# Substitutions in a nanobody against a Kordia DUF4174 protein

How do you cover a surface where charged groups, small hydroxyls and hydrophobic side chains sit close together? Polar groups need hydrogen-bond partners to replace the water they lose, while nonpolar ones need a close fit. That is the problem at this site on the DUF4174 domain-containing protein from Kordia, which spans helix, strand and loop.

Target sequence: MRILCFLIAIVSAMTLQAQDFQNHQWKHRIIIVKGNDAERSSFLVQFHPTKQKELKERKIVIYAVGRTTTLINHADGENPIMFPDVKLPQKYAEMLEEDAVFEILLIGLDGGVKMRKTSTVTPQELYDKIDSMPMRRSELRKNE

Starting nanobody (VHH): EVQLVESGGGLVQAGGSLRLSCVASGITIRDVALAWYRQPPGNERDWVATIYKTQTFYADSVKGRFTVSRDNAKNTLYLQMNSLEPEDTATYYCWDIAGGIWGQGTLVTVSS

Folding the sequences together gives this model.
């Protein structure tokens, strides 16, 4: 009984730590790309690591949703931090259109959907959308 | 189940060459983006190169010395490493960008 309770507590603590890296509100802007392997690859290759500075300053994290889900955190380090085989949090899963085969969402710092596309977008289109937002404008003023 | 298996690492003198291979199973590499990363001893994994269809991208530290390529018939990714320097010493991993799957790694040691 005591050993089983101890093991349950350890598993619970590990689960809570995993959820902390998925706590994004007021910390990160979220991009979700849902699609098959080729569609996700076509989108993600545009954000190869020479783009890290642009992604980091915009606090971007990316959920790549396919057979499994990968979280790529561009926001919190000099290099992307990759979390393979994670669960897409239910609140974000509910934002995806049920019937869409390919979908891109942009979710702001406030947790609201700011852009939805069923065709791919360029990094510049995403940056332009983000840079137009009041929270982003405030960030830019603080850094000037 | 998707698996990536790296091979071809070893000990080489500075200025030498090696070719690394990454054999994929469970995916067809023709339509996906694949990358090479390396982890120097005691350091974080660093990006080396990416290939997607006809597009290739390289870290500045390897540009002109390393070439990423693939053989779709063999479902295999390659990294040709020329003009090796001691700073290239690392465990090299292949990575499926969209699926987030890493290989087990292959060690490259470049001696001066």
């Amino acid at each position: 009984m005591r050993i089983l309770c101890f093991l349950i507590a350890i598993v619970s603590a590990m689960t809570l730590q995993a959820q902390d890296f998925q706590n994004h509100q007021w910390k990160h802007r979220i991009i979700i790309v849902k699609g098959n392997d080729a569609e996700r690859s076509s989108f993600l290759v545009q954000f190869h690591p020479t783009k890290q500075k642009e992604l980091k300053e915009r606090k971007i994290v990316i959920y790549a949703v396919g057979r499994t889900t990968t979280l790529i955190n561009h926001a919190d380090g000099e290099n992307p931090i990759m979390f393979p085989d994670v669960k897409l949090p239910q609140k974000y899963a509910e934002m995806l259109e049920e019937d869409a085969v390919f979908e891109i969402l942009l979710i702001g710092l406030d947790g609201g959907v700011k852009m939805r596309k069923t065709s791919t977008v360029t990094p510049q289109e995403l940056y332009d959308k983000i840079d137009s937002m009041p929270m982003r404008r405030s960030e830019l003023r603080k850094n000037e | 189940e998707v698996q990536l298996v790296e091979s071809g690492g070893g000990l080489v003198q500075a200025g030498g060459s090696l070719r690394l291979s990454c054999v994929a199973s469970g995916i067809t590499i023709r339509d996906v983006a694949l990358a090479w990363y390396r982890q120097p001893p005691g350091n974080e994994r660093d990006w080396v190169a990416t290939i997607y269809k006809t597009q290739t991208f390289y870290a500045d530290s390897v540009k002109g010395r390393f070439t990423v390529s693939r053989d779709n018939a063999k479902n295999t990714l390659y990294l040709q490493m020329n003009s090796l320097e001691p700073e290239d010493t690392a465990t090299y991993y292949c990575w499926d960008i969209a699926g987030g799957i890493w290989g087990q790694g292959t060690l490259v040691t470049v001696s001066s």

The structures are computed, and every effect on binding is a model's judgment of the interface rather than a measurement. Numbering is sequential along each chain, not an antibody scheme. Each mutant is made from and compared with the best design so far, the parent sequence.

## Mutant 1: I97M and A98G

In the binder's CDR3, Ile97 rests against target Leu44, and Ala98 against target Arg40 and Ser41. Relative to the starting sequence, the pair is predicted to strengthen the association, and it becomes the parent sequence.

Met97 keeps the Leu44 contact, while the Gly98 backbone hydrogen-bonds to Arg40. The pose shifts: binder Val2, Glu44 and Arg45 reach target Arg67, Ile81 and Met82 respectively, and binder Ala33 leaves target Val45. Removing a methyl may let the loop settle against the helix, though this mutant cannot separate the two substitutions.

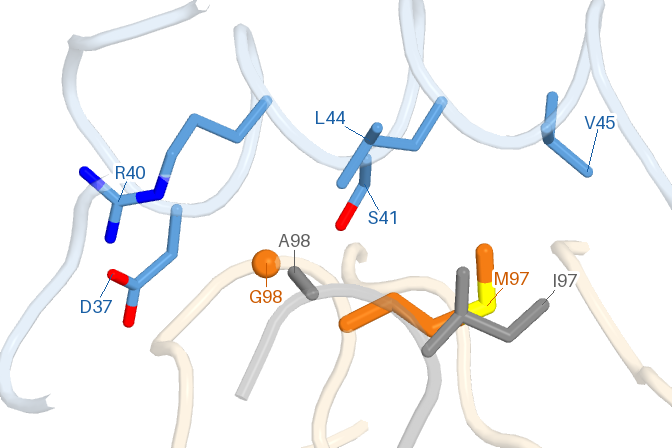
I97M and A98G beside target Arg40, Ser41 and Leu44, with old side chains gray, new ones orange and target residues blue. These views use one predicted model apiece and draw its polar contacts as dashes; the text counts only contacts that most of the models share.

## Mutant 2: Y58F and D96Y

Binder Tyr58 in CDR2 grazes target Thr50, and Asp96 in CDR3 lies near the like-charged target Asp37. Predicted binding after these substitutions is greatly reduced.

Phe58 remains peripheral, and Tyr96 only brushes target Asp37, Arg40 and Arg67. Binder Val2, Ala33 and Glu44 lose packing contacts. Any relief of charge repulsion seems outweighed, perhaps by the cost of accommodating a ring at 96.

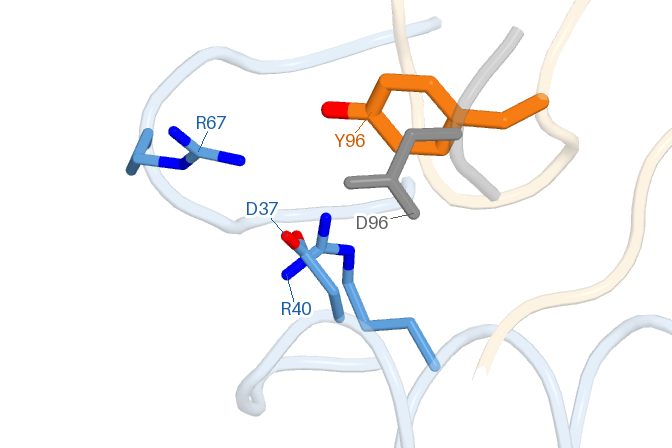
D96Y with target Asp37, Arg40 and Arg67.

## Mutant 3: G99Q

Binder Gly99 in CDR3 forms a backbone-to-backbone hydrogen bond with target Arg67. The G99Q variant is expected to lose much of its affinity.

Gln99 packs against target Asp37 and hydrogen-bonds to it, but the Arg67 bond disappears, as does the backbone pairing of binder Gly100 with target Thr68. The long side chain probably finds its partner by pulling the loop out of register.

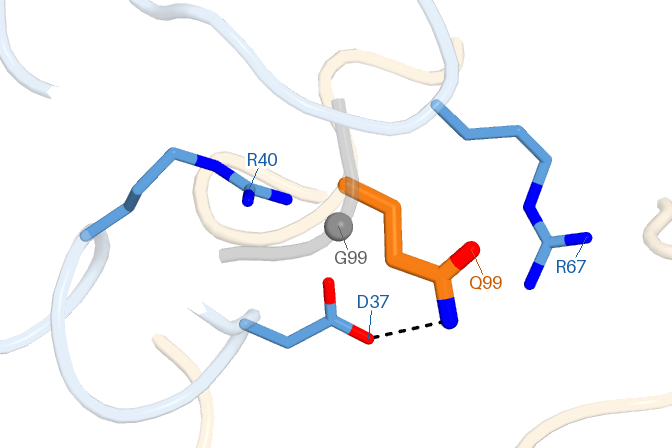
G99Q with target Asp37, Arg40 and Arg67.

## Mutant 4: A33R and Y52W

Binder Ala33 in CDR1 touches target Ser41 and hydrogen-bonds to it through the backbone. Tyr52 in CDR2 covers target Ser41, Ser42 and Val45. Relative to the parent sequence, the pair greatly weakens the modelled association.

The binder cannot be placed reliably, so its new contacts are unknown. Larger side chains could crowd the helix, but either substitution might be responsible.

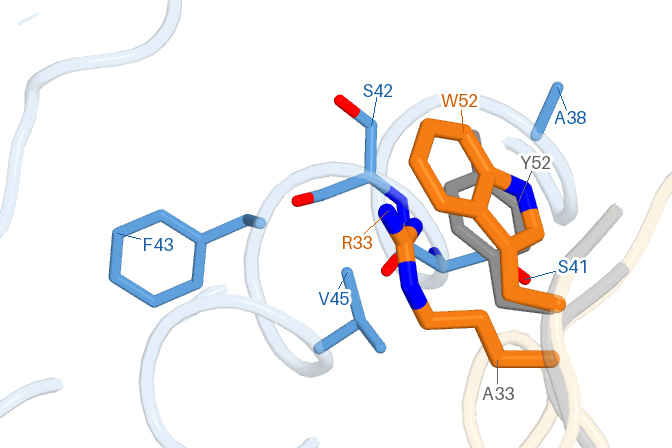
A33R and Y52W laid onto the parent's pose, near target Ser41, Ser42 and Val45.

## Mutant 5: Y52E

Here a carboxylate replaces the binder ring lying over target Ser41, Ser42 and Val45. Computed binding is reduced.

Glu52 retains only Val45. Binder Met97 also reaches that valine, while Gly100 loses its backbone pairing with target Thr68. A plausible cost is partly desolvating a charge beside a hydrophobic side chain.

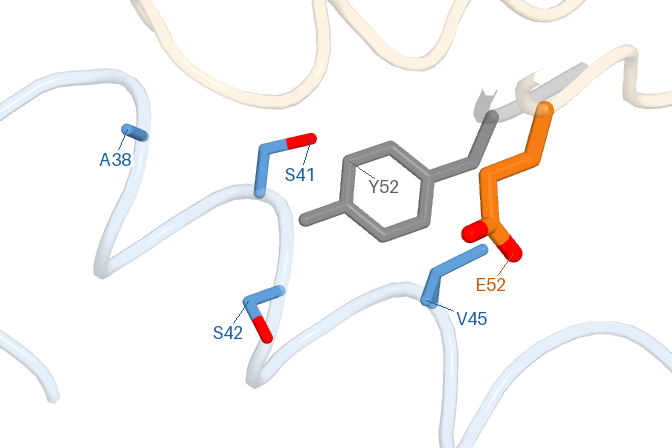
Y52E with target Ala38, Ser41, Ser42 and Val45.

## Mutant 6: D31E

Binder Asp31 in CDR1 makes only glancing contact with target Ala38 and Ser41. The D31E variant is predicted to keep about the same affinity, and the parent sequence stays.

Glu31 is just as marginal. With the charge conserved at the edge of the interface, an extra methylene probably changes little.

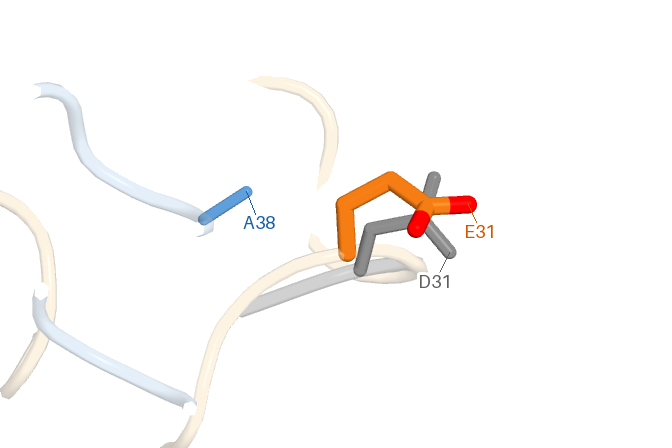
D31E beside target Ala38.

## Mutant 7: G98A and G100A

Both CDR3 glycines hydrogen-bond through their backbones, Gly98 to target Arg40 and Gly100 to target Thr68. Adding a methyl to each sharply weakens the predicted association.

Ala98 keeps its bond and touches target Asp37, Arg40 and Ser41. Ala100 meets target Thr70 but gives up the Thr68 bonds, and binder Val2 and Arg45 lose packing. The loop may need glycine's compactness or backbone freedom to sit properly.

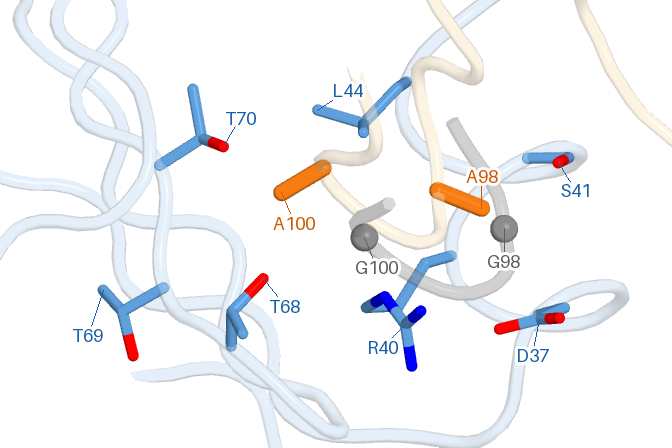
G98A and G100A with target Asp37, Arg40, Ser41, Thr68 and Thr70.

## Mutant 8: W95L and G100Y

In CDR3, Trp95 spans target Thr70, Ile72 and Met82 on the strands, while Gly100 bonds to target Thr68. Modelled binding after the pair is far lower.

Leu95 scarcely reaches Met82. In a shifted pose, Tyr100 takes over the tryptophan's partners and adds target Leu44 and Ala64, but the Thr68 bonds go, along with contacts from binder Val2, Glu44 and Arg45. Covering the same patch from another position apparently cannot replace the original arrangement.

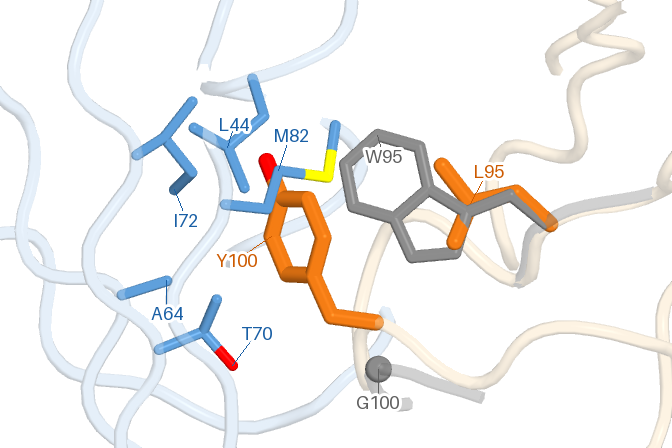
W95L and G100Y, with the old binder laid onto the new pose, near target Leu44, Ala64, Thr70, Ile72 and Met82.

## Mutant 9: A33L and G98A

Binder Ala33 and Gly98 make backbone hydrogen bonds to target Ser41 and Arg40 respectively. This variant is expected to lose affinity.

Both bonds survive, and Leu33 extends from Ser41 to target Leu44 and Val45. Binder Phe57 also gains Val45, but Val2, Val32 and Glu44 on the binder lose contacts. Added bulk at the helix may unseat other parts of the interface.

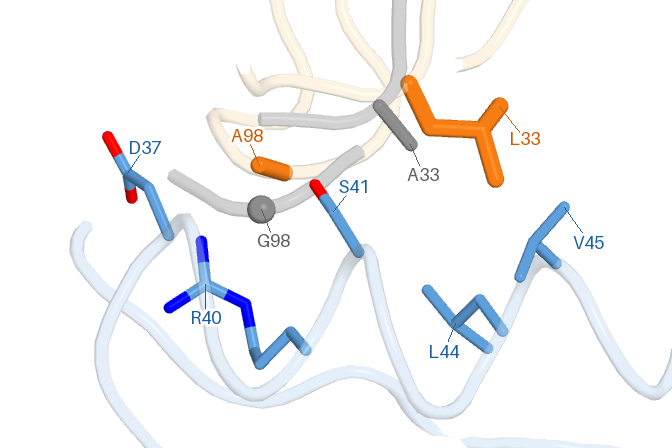
A33L and G98A with target Arg40, Ser41, Leu44 and Val45.

## Mutant 10: G98A

This restores the starting alanine alone, where binder Gly98 bonds to target Arg40. Relative to the parent sequence, it weakens the predicted association.

Ala98 keeps the bond and adds packing against target Asp37, Arg40 and Ser41, yet binder Val2, Tyr37 and Glu44 lose their framework contacts. This isolates a benefit of glycine at 98, where a methyl probably acts as a wedge.

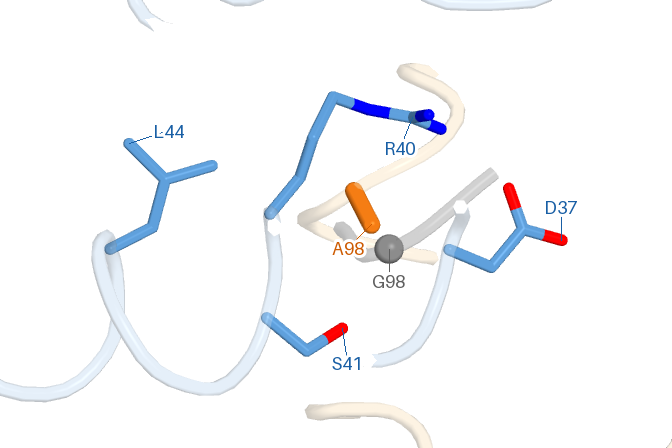
G98A with target Asp37, Arg40, Ser41 and Leu44.

## Mutant 11: F57V and G99Y

Binder Phe57 in CDR2 leans on target His48, and Gly99 pairs with the backbone of target Arg67. Computed binding drops steeply.

No dependable pose emerges. Valine may be too short for His48, or tyrosine too large for the loop, but there are no contacts to decide by.

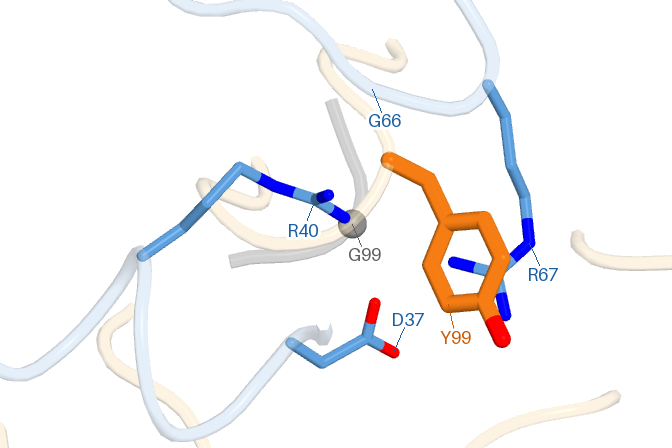
G99Y laid onto the parent's pose, near target Asp37, Arg40, Gly66 and Arg67.

## Mutant 12: F57Y

This adds a hydroxyl to the binder ring that meets target His48. The variant is predicted to keep roughly the affinity of the parent sequence and is not carried forward.

Tyr57 makes the same contact, suggesting that the ring supplies the packing and the hydroxyl is simply tolerated.

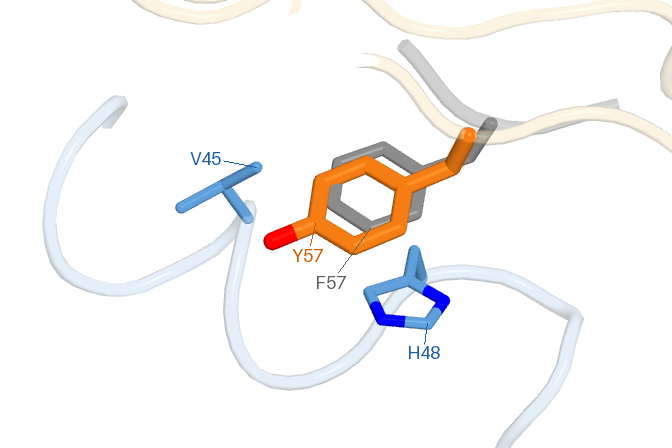
F57Y with target Val45 and His48.

## Mutant 13: Y52L and G99Q

Binder Tyr52 lies across target Ser41, Ser42 and Val45, while Gly99 bonds to target Arg67. Together the substitutions greatly weaken the modelled association.

Leu52 holds only Val45. Gln99 again trades Arg67 for target Asp37, and binder Arg45 leaves target Pro84. Binder Asp96 is no longer close to Asp37, but that brings no rescue. G99Q alone is enough for a large predicted loss, so leucine's effect is unclear.

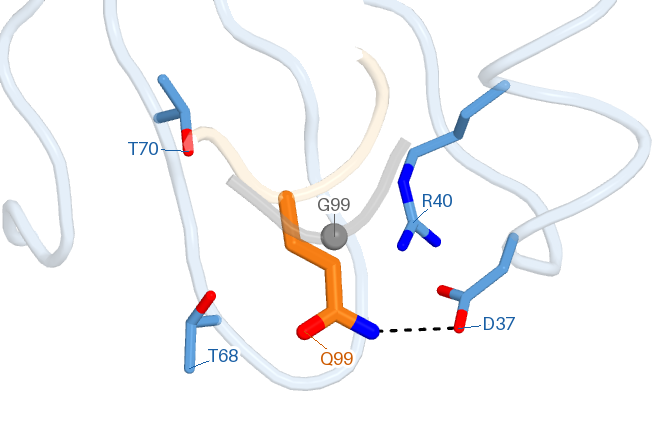
G99Q, with the old binder laid onto the new pose, near target Asp37, Arg40, Thr68 and Thr70.

## Mutant 14: G99S

Serine now replaces the binder glycine paired with the backbone of target Arg67. Predicted binding improves, and G99S joins I97M and A98G in the parent sequence.

Ser99 preserves that bond and also packs against Arg67, probably because it is short enough to fit where glutamine cannot. Binder Ala33 moves its packing from target Ser41 to Val45, and binder Tyr52 leaves Ser41. Binder Gly100 loses its backbone pairing with target Thr68 but keeps another bond to it, so that pairing seems dispensable.

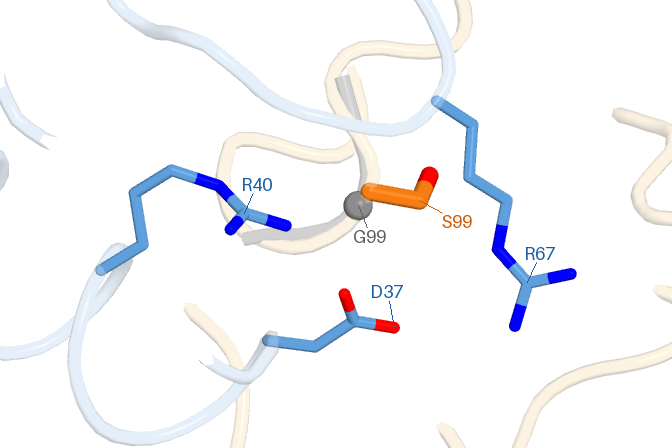
G99S with target Asp37, Arg40 and Arg67.

## Mutant 15: V32R and A33L

In CDR1, Val32 contacts target Asp37 and Ser41, while Ala33 bonds to Ser41 and touches target Val45. The variant is expected to lose a great deal of affinity.

Its placement is too uncertain to show whether Arg32 forms a salt bridge with Asp37. Crowding at the helix is a reasonable guess, though neither substitution is isolated.

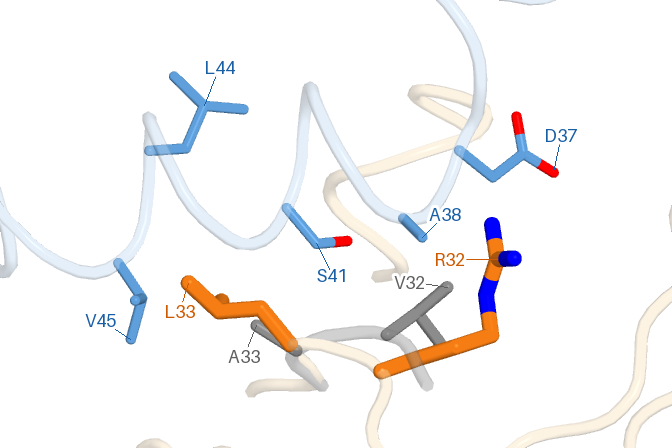
V32R and A33L laid onto the parent's pose, near target Asp37, Ser41, Leu44 and Val45.

## Mutant 16: G100Y

Binder Gly100 hydrogen-bonds through its backbone to target Thr68, and this time binder Trp95 stays in place. Relative to the parent sequence, G100Y severely weakens the predicted association.

The model finds no convincing pose. Tyrosine might compete with Trp95 for space, but every mutant replacing Gly100 fares badly, even the one with alanine, which hints at a need for glycine itself.

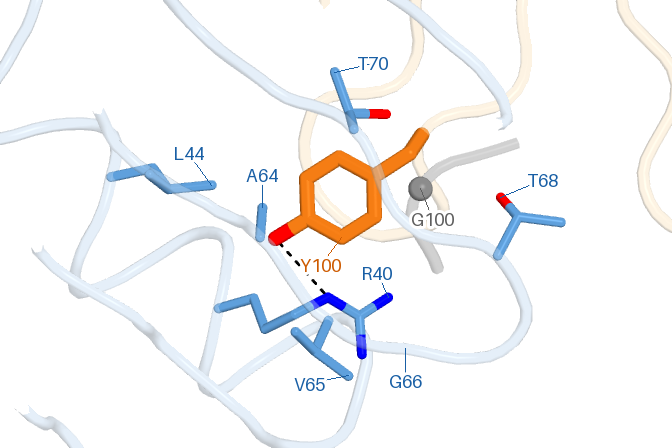
G100Y with target Arg40, Leu44, Ala64, Thr68 and Thr70.

## Mutant 17: Y52S

Binder Tyr52 now contacts target Ser42 and Val45. The Y52S variant is expected to keep about the same affinity and is not adopted.

Ser52 retains Val45. Binder Ser99 gains a backbone pairing with target Thr68, while Gly98 loses a bond to target Ser41. The ring appears optional in this background, so the Y52E penalty may owe more to charge than to lost size.

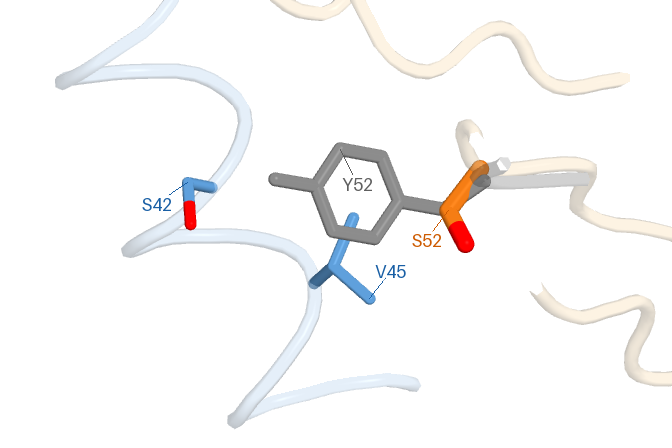
Y52S with target Ser42 and Val45.

## The design with I97M, A98G and G99S

The best design overall is mutant 14, which has a confidently modelled interface and is predicted to bind far better than the start.

Final sequence: EVQLVESGGGLVQAGGSLRLSCVASGITIRDVALAWYRQPPGNERDWVATIYKTQTFYADSVKGRFTVSRDNAKNTLYLQMNSLEPEDTATYYCWDMGSGIWGQGTLVTVSS

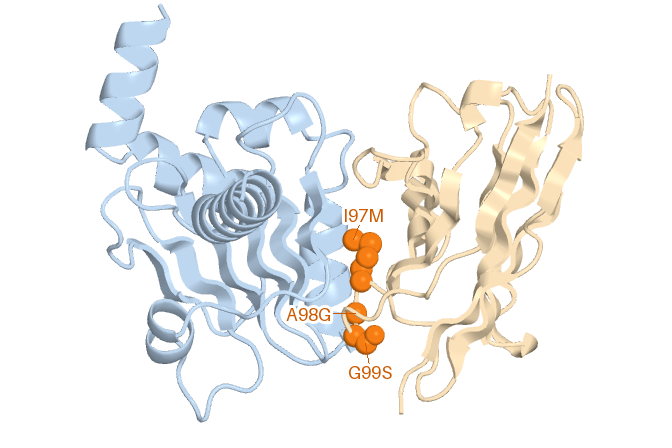
The final complex, with the target pale blue, the binder pale orange and the I97M, A98G and G99S side chains as orange spheres.

## What this target wants from a binder

The predictions favor a compact CDR3 whose backbone can hydrogen-bond to target Arg40, Ser41, Arg67 and Thr68. That means glycine at binder position 98, serine at 99 and glycine at 100. Beside them, binder Trp95 covers target Thr70, Ile72 and Met82, and Met97 meets target Leu44. Both appear suited to hydrophobic side chains, although neither is tested alone.

The binder's framework contributes too: Tyr37, Glu44, Arg45 and Trp102 meet the target strand bearing Ile81, Met82 and Pro84, and Val2 reaches target Arg67. Along the helix, the predictions favor keeping binder Val32 and Ala33 modest in size. There is more latitude at binder positions 31 (aspartate or glutamate), 52 (tyrosine or serine) and 57 (phenylalanine or tyrosine).

They disfavor even a methyl at binder position 98, long or aromatic side chains at 99 and 100, and glutamate at 52. On this surface, extra local packing often comes with weaker predicted binding when backbone bonds or framework contacts are lost in exchange.